# Tuning a minibinder against a Mov34/MPN/PAD-1 family protein

The target is a Mov34/MPN/PAD-1 family protein from Sedimentibacter hydroxybenzoicus, possibly a single domain of it. The site spans two helical stretches and the neighboring strands and loops, mixing hydrophobic side chains with charged ones.

Target sequence: MKILINMTNIQILNKLYAEYKAYEIGGVLLGKKVNEDILITNIIFNVDVEKLSRNKYVRNILGIKDVMIDIIEKSNYEVDYIGEWHTHIGISTVFSNIDRKAMIELIEDFPELVLLIKGKIDISAFLFTNKSIRKLTIELTEDI

Starting 91-residue binder: MSRRRRYDPADKAAQEEAARRGPQEAELYLDEAAEEAERAGDRDRLRGVLLNLFRYLAPRRAAFRANGNGKAPYKRRPPAERQRELRRRRQ

In silico complex, binder last:
């Protein structure tokens, strides 16, 4: 099982990392199964910490909810919530004990979740289940 | 994330109560909960609202697949209409 992600979504993560270097930021992953793999289709940024000049994004959670529902329904529910992402200020892309505990609590409601961690240089992906935590290989795909 | 907080179980129960009143009420509760979480700057609550979105969508997904024509069981209210209703309820 691999994580598939296109260059557009990689560039979104890189841009967000560069813009918010002083903060750990994060959000939601939408995606779908492609054969035995998981394709990340959407990177949703929902951190509530913004500069005042940019607070419209943070205050527009209703718009984000409607965008998520539109994506999911347009896909005939093939695209769905698959997990979460966040950044680390430094180079480490290993999840913390706090991250692990939070994901395990979610497994009670969502039996299989992805955690994607963007560090300064690298990106790592982890699959959380009720039985295991596995690091997944990330493969770059074509756009679309 | 080292600053993440556990989502509030009471928010899940409140979402389920709203869902028992109907799908439009469930969505209005999501909208209201999102506005309150955003106002408070509470990222764990905001995350909880997004996760409750999945619980709201589960019966719609089931109905979509069970219906041979692929239609959801009801049509969602437009965002502006939902926002007007929330403003009306606060007066």
């Amino acid at each position: 099982m691999k994580i598939l992600i296109n260059m557009t979504n990689i560039q979104i993560l890189n841009k967000l990392y560069a813009e918010y270097k002083a903060y750990e930021i994060g959000g939601v992953l939408l995606g779908k199964k492609v054969n035995e793999d998981i394709l990340i289709t959407n990177i949703i940024f929902n951190v509530d910490v913004e500069k005042l000049s940019r607070n419209k994004y943070v205050r527009n959670i209703l718009g984000i909810k409607d965008v998520m529902i539109d994506i999911i329904e347009k896909s005939n529910y093939e695209v769905d919530y698959i997990g979460e992402w966040h950044t680390h200020i430094g180079i480490s892309t290993v999840f913390s004990n706090i991250d692990r505990k939070a994901m395990i609590e979610l497994i009670e409601d969502f039996p299989e979740l992805v955690l994607l961690i963007k560090g300064k240089i690298d990106i790592s992906a982890f699959l959380f289940t009720n039985k295991s935590i596995r690091k997944l290989t990330i493969e770059l795909t074509e756009d679309i | 994330m080292s600053r993440r907080r556990r989502y509030d179980p009471a928010d899940k129960a409140a979402q389920e109560e709203a869902a028992r009143r109907g799908p439009q009420e469930a969505e209005l509760y999501l909208d209201e909960a999102a506005e309150e979480a955003e106002r408070a700057g509470d990222r764990d609550r905001l995350r909880g609202v997004l996760l409750n979105l999945f619980r709201y969508l589960a019966p719609r997904r089931a109905a979509f697949r069970a219906n041979g024509n692929g239609k959801a069981p009801y049509k969602r209210r437009p965002p502006a209409e939902r926002q007007r209703e929330l403003r009306r309820r606060r007066q």

The structures here are predicted, and every binding outcome is computed from them rather than measured. Each variant is built on the best design so far, called the reference, and compared with it. Substitutions are always in the binder, whose second and third helices supply most of the interface.

## The third helix and the end of the second

In this model, Val49→Gln appears to leave the binder no better or worse at binding. Neither side chain makes steady contact from this spot on the third helix, which may explain the tolerance. The starting design remains the reference.

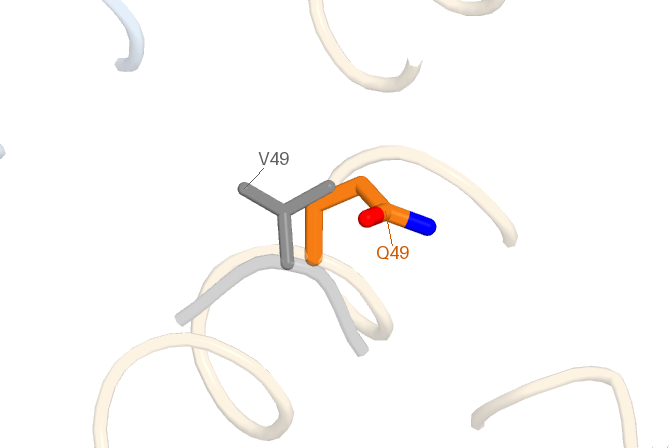
Val49→Gln, with the old side chain gray and the new one orange; target residues, blue in the close-ups, are too distant to appear here. The close-ups each come from a single predicted structure, whose polar contacts are dashed; the text counts only contacts that most of the models share.

With Arg47→Tyr/Phe64→Tyr/Gln83→Leu, the binder is predicted to hold the target about as firmly. Position 47 loses its salt bridge to target Glu84, and position 83, on the fourth helix, loosens against target Leu62. Tyr64 adds a hydrogen bond to target Asn76. These effects may cancel or may each be small, and none of the substitutions is kept.

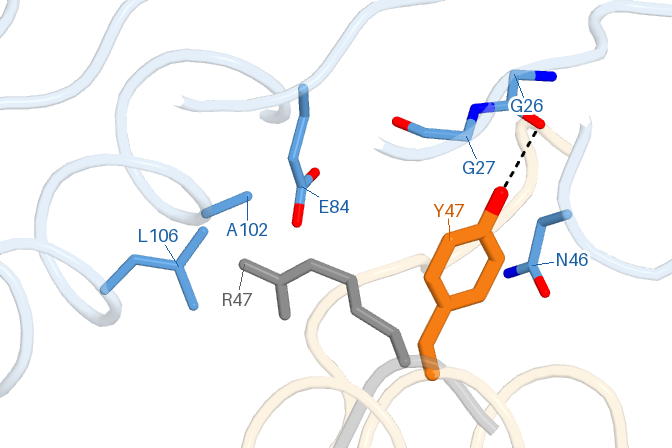
Arg47→Tyr, with target Glu84, Ala102 and Leu106.

Following Glu38→Gln/Arg39→Glu, the complex shows improved predicted binding. At the end of the second helix, Glu38 hydrogen-bonds to the target backbone from Arg59 to Ile61. Gln38 keeps the Ile61 bond and adds a backbone hydrogen bond with target Lys51, which Glu39 now grazes. A negative charge may suit that lysine better than arginine does, but the substitutions are not separated. Both enter the reference.

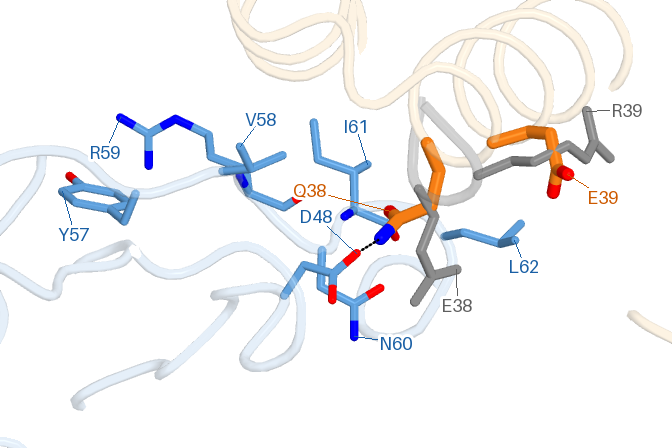
Glu38→Gln/Arg39→Glu, with target Asp48 and the stretch from Tyr57 to Leu62.

## Around the hydrophobic center

Note on Phe54→Ala: predicted binding goes down. Phe54, midway along the third helix, reaches target Val28, Met68, Tyr81 and Phe110. Alanine touches only the aromatic pair, and the binder shifts. A methyl group probably leaves this hydrophobic patch underfilled, so the reference keeps Phe54.

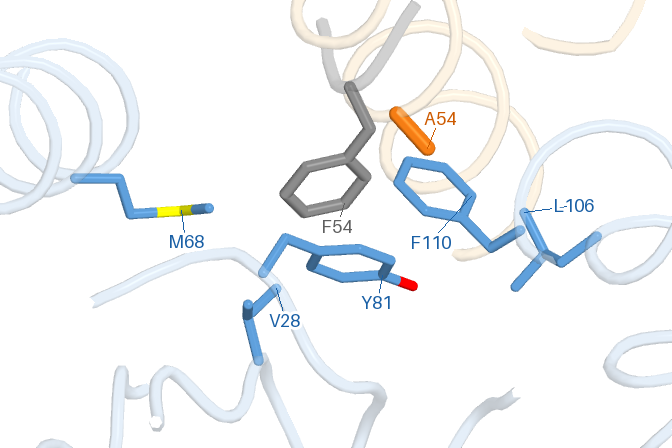
Phe54→Ala, with target Val28, Met68, Tyr81 and Phe110.

In this model, Gln38→Glu/Leu46→Gln/Arg47→Phe appears to weaken binding. Glu38 lacks the hydrogen bonds of Gln38, and Gln46 only brushes target Ile61, where leucine fits against both Arg59 and Ile61. Phe47 gives up the salt bridge to target Glu84 without finding a new partner. The reference is unchanged.

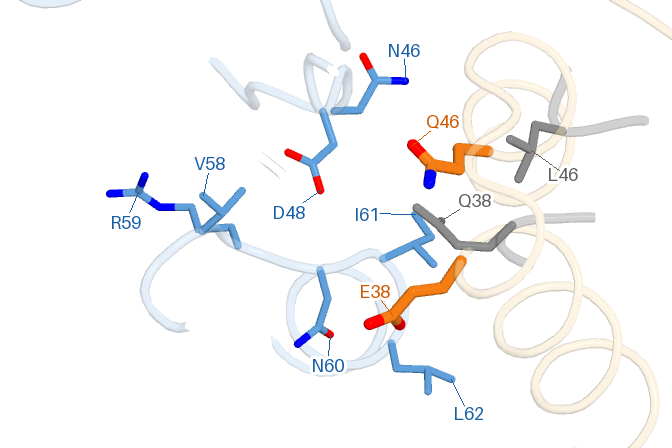
Gln38→Glu and Leu46→Gln, with target Asp48 and the stretch from Val58 to Leu62.

With Phe54→Leu/Arg60→Leu/Ala72→Arg, the binder is expected to hold the target less firmly. Leu54 retains target Tyr81 and Phe110 but not Val28 or Met68. Leu60 leans on target Tyr77, while the salt bridge to target Glu73 passes to Arg72 in the binder's loop. Reduced hydrophobic coverage could matter, though the cause is not isolated. The set is dropped.

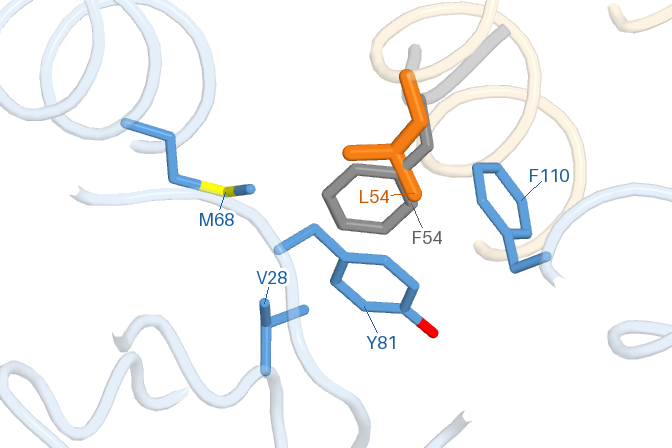
Phe54→Leu, with target Val28, Met68, Tyr81 and Phe110.

Following Asp31→Glu/Leu50→Tyr/Arg82→Trp, predicted binding is severely impaired, and the binder cannot be placed reliably. In the unchanged reference, Asp31 and Arg82 pair with target Lys65 and Asp66 respectively, and Leu50 nestles against target Val28, Arg59 and Ile61. Tyrosine may crowd that space and tryptophan cannot form a salt bridge, but there are no trustworthy new contacts to check.

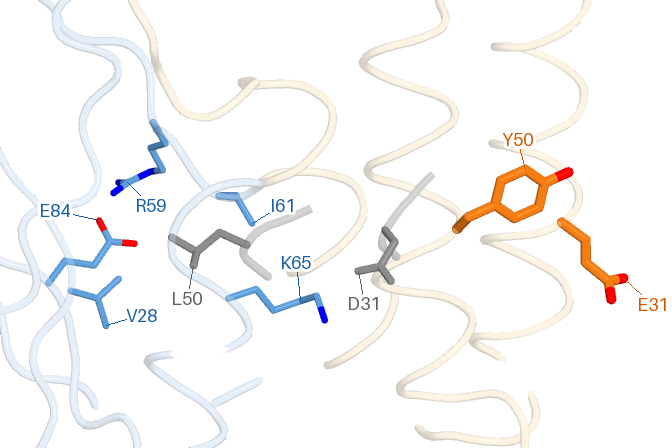
Leu50→Tyr and Asp31→Glu laid onto the reference pose, with target Val28, Arg59, Ile61 and Lys65.

Note on Leu46→Gln/Arg47→Phe/Phe54→Leu: predicted binding goes up. The binder settles into a shifted position, where Gln46 hydrogen-bonds to the backbone of target Arg59 and Ile61, something leucine's side chain cannot do. Phe47 trades the salt bridge to target Glu84 for a seat against Ala102, Glu105 and Leu106. Leu54 still meets target Tyr81 and Phe110.

Each of these substitutions has already appeared in a losing variant. Plausibly, the smaller residue at 54 lets the helix move so that the other two find partners. All three enter the reference.

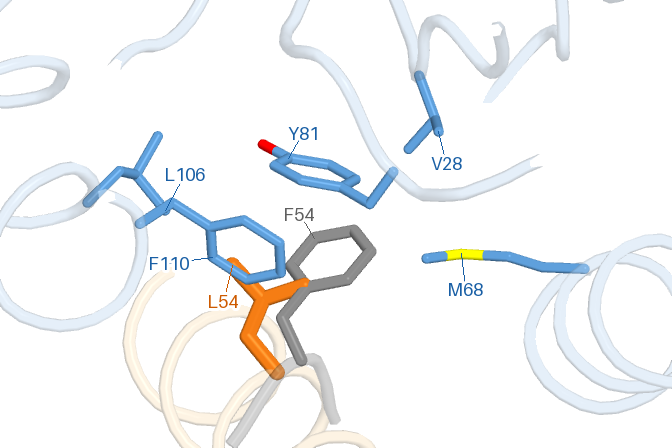
Phe54→Leu, with target Met68, Tyr81, Leu106 and Phe110.

## The edges of the site

In this model, Gln38→Glu appears to make no real difference to binding. Gln38 now merely rests against target Leu62, so little is lost when glutamate makes lighter contact. The comparison is useful, because this sequence differs from the losing Gln38→Glu/Leu46→Gln/Arg47→Phe variant only by Leu54. That supports leucine as the better partner for Gln46 and Phe47. The reference keeps Gln38.

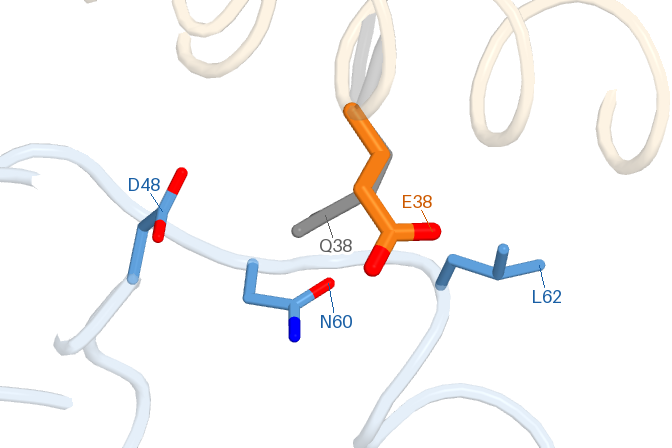
Gln38→Glu, with target Asp48, Asn60 and Leu62.

With Gln38→Glu/Arg60→Leu, the modelled hold on the target is again about the same. Glu38 behaves as before, and Leu60 exchanges the salt bridge to target Glu73 for a glancing contact with Tyr77. That bridge seems dispensable here, perhaps because water competes for it. Neither substitution is carried forward.

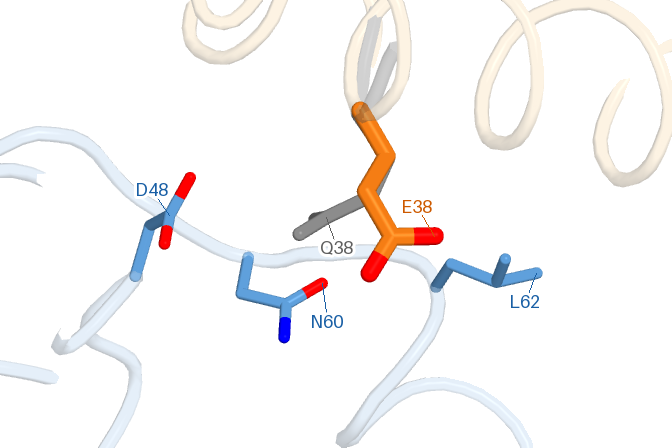
Gln38→Glu, shown with target Asp48, Asn60 and Leu62.

## The third helix and its charged partners

Following Leu51→Met/Arg55→Ile/Arg61→Val, the complex shows much poorer predicted binding. Met51 moves from target Glu105 toward Asp109 and Phe110 while keeping Leu106. The arginines' salt bridges to target Asp109 and Asp80 both disappear, and the binder shifts. Binder Lys12 picks up Asp109, apparently without making up the loss. Removing the charges is a likely cause, and the set is rejected.

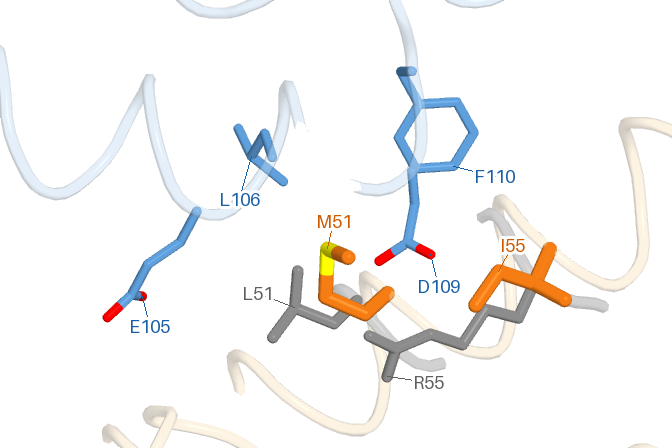
Leu51→Met and Arg55→Ile, with target Glu105, Leu106, Asp109 and Phe110.

Note on Leu57→Val/Ala72→Arg: modelled binding goes down. Position 57 leaves target Ile69 for Tyr77, and Arg72 reaches the backbone of target Glu73. Binder Leu50 and Leu51 also lose some contacts. Valine is shorter and less comfortable in a helix, but Arg72 has now featured in two losing variants, so either could be responsible. The reference stands.

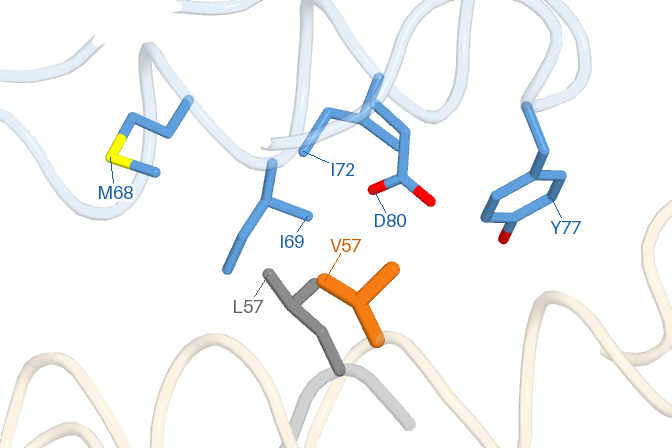
Leu57→Val, with target Met68, Ile69, Ile72 and Tyr77.

In this model, Glu27→Tyr/Leu30→Gln/Arg76→Phe appears to leave the binder far worse at binding, with no dependable placement. In the reference, Glu27 sits near the like charge of target Asp66, Leu30 lies against target Lys65, and the loop residue Arg76 bridges to target Asp66 and Asp70. Losing those bridges and the leucine contact may outweigh any relief from repulsion. Nothing is kept.

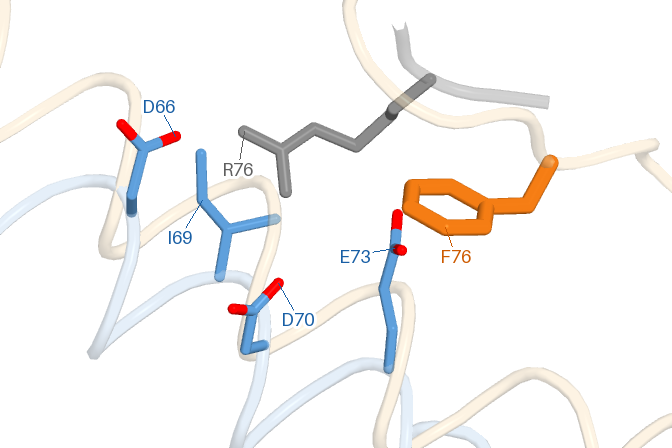
Arg76→Phe laid onto the reference pose, with target Asp66, Ile69, Asp70 and Glu73.

With Gln46→Leu/Leu54→Phe/Arg55→Ile, the binder is predicted to hold the target far less firmly. Leu46 touches target Ile61 but forfeits the backbone hydrogen bonds, and Phe54 reaches only the same target aromatics as leucine. Ile55 loses target Asp109, and the pose shifts. This is another large drop involving Arg55→Ile, although the two reversions could equally explain it. The reference is retained.

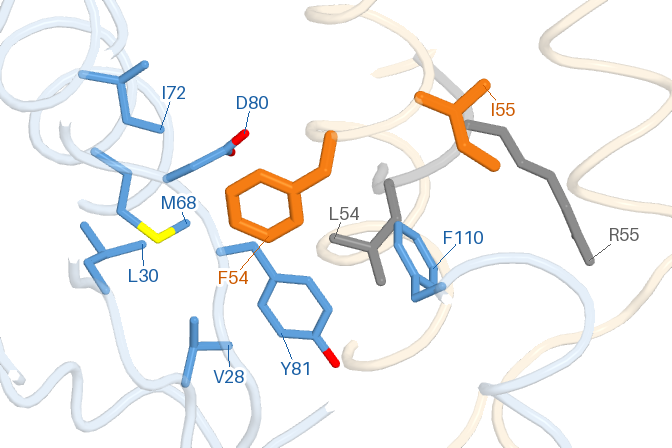
Leu54→Phe and Arg55→Ile, with target Val28, Met68, Tyr81 and Phe110.

Following Leu50→Thr/Leu54→His/Arg82→Tyr, computed binding falls sharply and no reliable complex emerges. The reference leucines cover target Ile61, Leu106, Tyr81 and Phe110, a greasy surface likely to suit polar replacements poorly. Tyrosine also cannot reproduce Arg82's salt bridge to target Asp66. The variant is discarded.

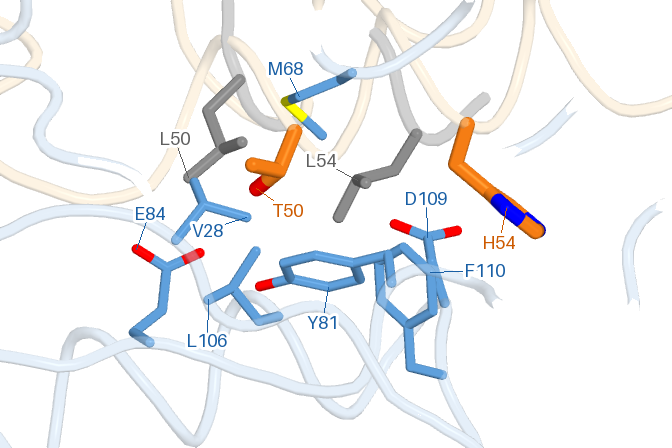
Leu50→Thr and Leu54→His, with target Val28, Tyr81, Leu106 and Phe110.

## The ends of the third helix

Note on Gly41→Ala/Arg65→Asp: predicted binding drops steeply, leaving the binder's position uncertain. Gly41 only skims target Asp48, Lys51 and Val58, and Arg65 only skims target Tyr77, so the contacts do not explain this. Glycine may allow a turn between the helices that alanine resists, or the charge reversal may be costly. Both original residues stay.

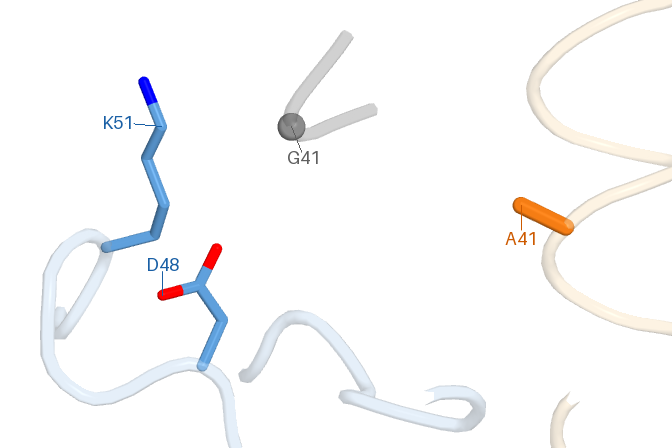
Gly41→Ala laid onto the reference pose, with target Asp48 and Lys51.

In this model, Leu53→Ser/Arg61→Trp appears to reduce binding. Serine stays near target Lys65 and Ile69 but loses Met68. Tryptophan keeps target Phe110 while giving up Tyr77 and the Asp80 salt bridge, and the binder shifts. Either lost hydrophobic contact or lost charge pairing could account for it. The reference is unchanged.

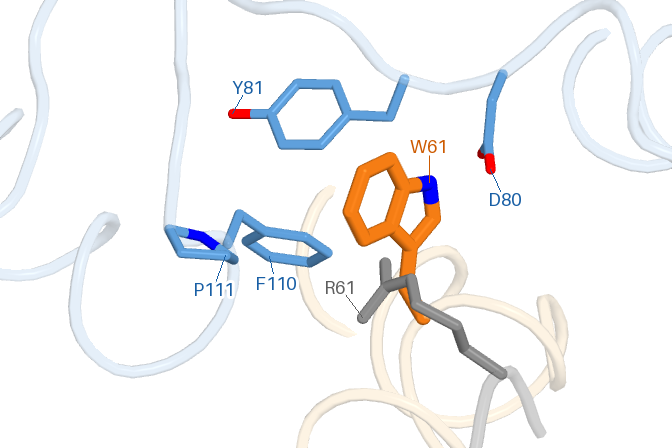
Arg61→Trp with the old binder laid onto the new pose, showing target Asp80, Tyr81 and Phe110.

## The second helix and its neighbors

With Glu27→Asp, the binder is predicted to hold the target more firmly. Glu27 lies near target Asp66, an unfavorable pairing, whereas Asp27 makes a salt bridge and a backbone hydrogen bond with target Lys65. Shortening the side chain by one carbon seems to put the same charge in a better place. This single substitution joins the reference.

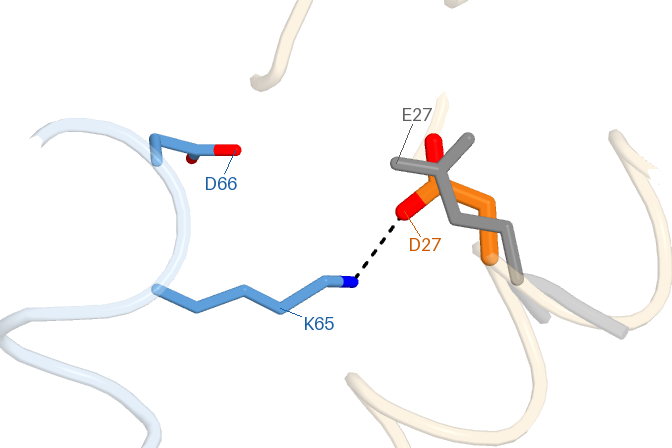
Glu27→Asp, with target Lys65 and Asp66.

Following Asp27→Ser/Gln38→His/Arg43→Phe, the complex shows impaired predicted binding. Ser27 loses both links to target Lys65, and Phe43 keeps target Lys56 but not Val58. His38 gains hydrogen bonds with target Asp48 and Lys51, apparently not enough to compensate. The result fits a role for Asp27 without isolating it, and the set is dropped.

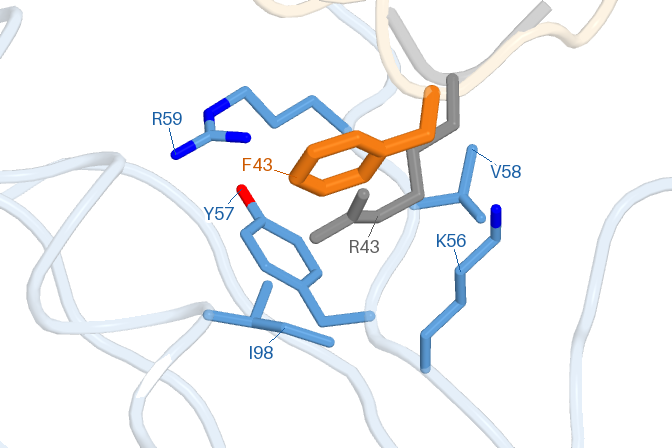
Arg43→Phe, with target Lys56, Val58 and Arg59.

## What this target wants

The best design carries Glu27→Asp/Glu38→Gln/Arg39→Glu/Leu46→Gln/Arg47→Phe/Phe54→Leu. It is predicted to bind far better than the starting design, with a confidently modelled interface.

Final sequence: MSRRRRYDPADKAAQEEAARRGPQEADLYLDEAAEEAQEAGDRDRQFGVLLNLLRYLAPRRAAFRANGNGKAPYKRRPPAERQRELRRRRQ

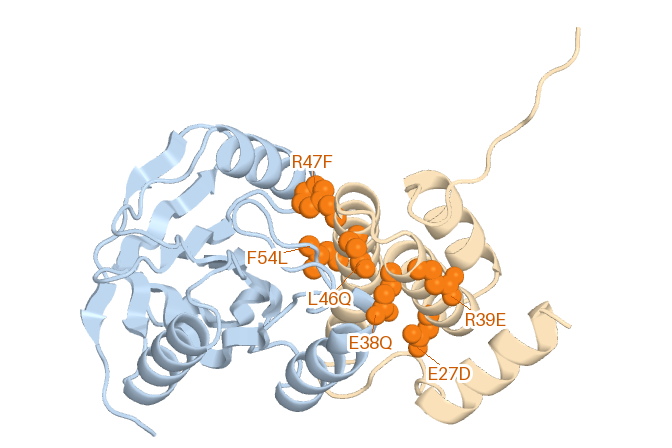
The final complex, with the target pale blue, the binder pale orange and the side chains that differ from the start as orange spheres.

The predictions favor a hydrophobic face on the binder's third helix, with leucines at 50, 51, 53, 54 and 57 covering target Ile61, Leu106, Met68, Tyr81, Phe110 and Ile69. Leu54 works best alongside Gln46, which bonds to the target backbone, and Phe47, which lies against target Ala102, Glu105 and Leu106. These three are best treated as a set.

Around that face, the predictions favor complementary charges. The clearest case is a short acid at binder position 27 for target Lys65, which Asp31 also engages. Binder Arg55 pairs with target Asp109, Arg61 with Asp80, and Arg76 and Arg82 with Asp66. Every variant removing one of these arginines fares worse, though always with other substitutions present. Binder positions 38, 49 and 60 look more forgiving in the backgrounds tried.

The predictions argue against shrinking position 54 to alanine and, less directly, against making the central leucines polar, replacing those arginines with uncharged residues, or changing Gly41 and Arg65 together.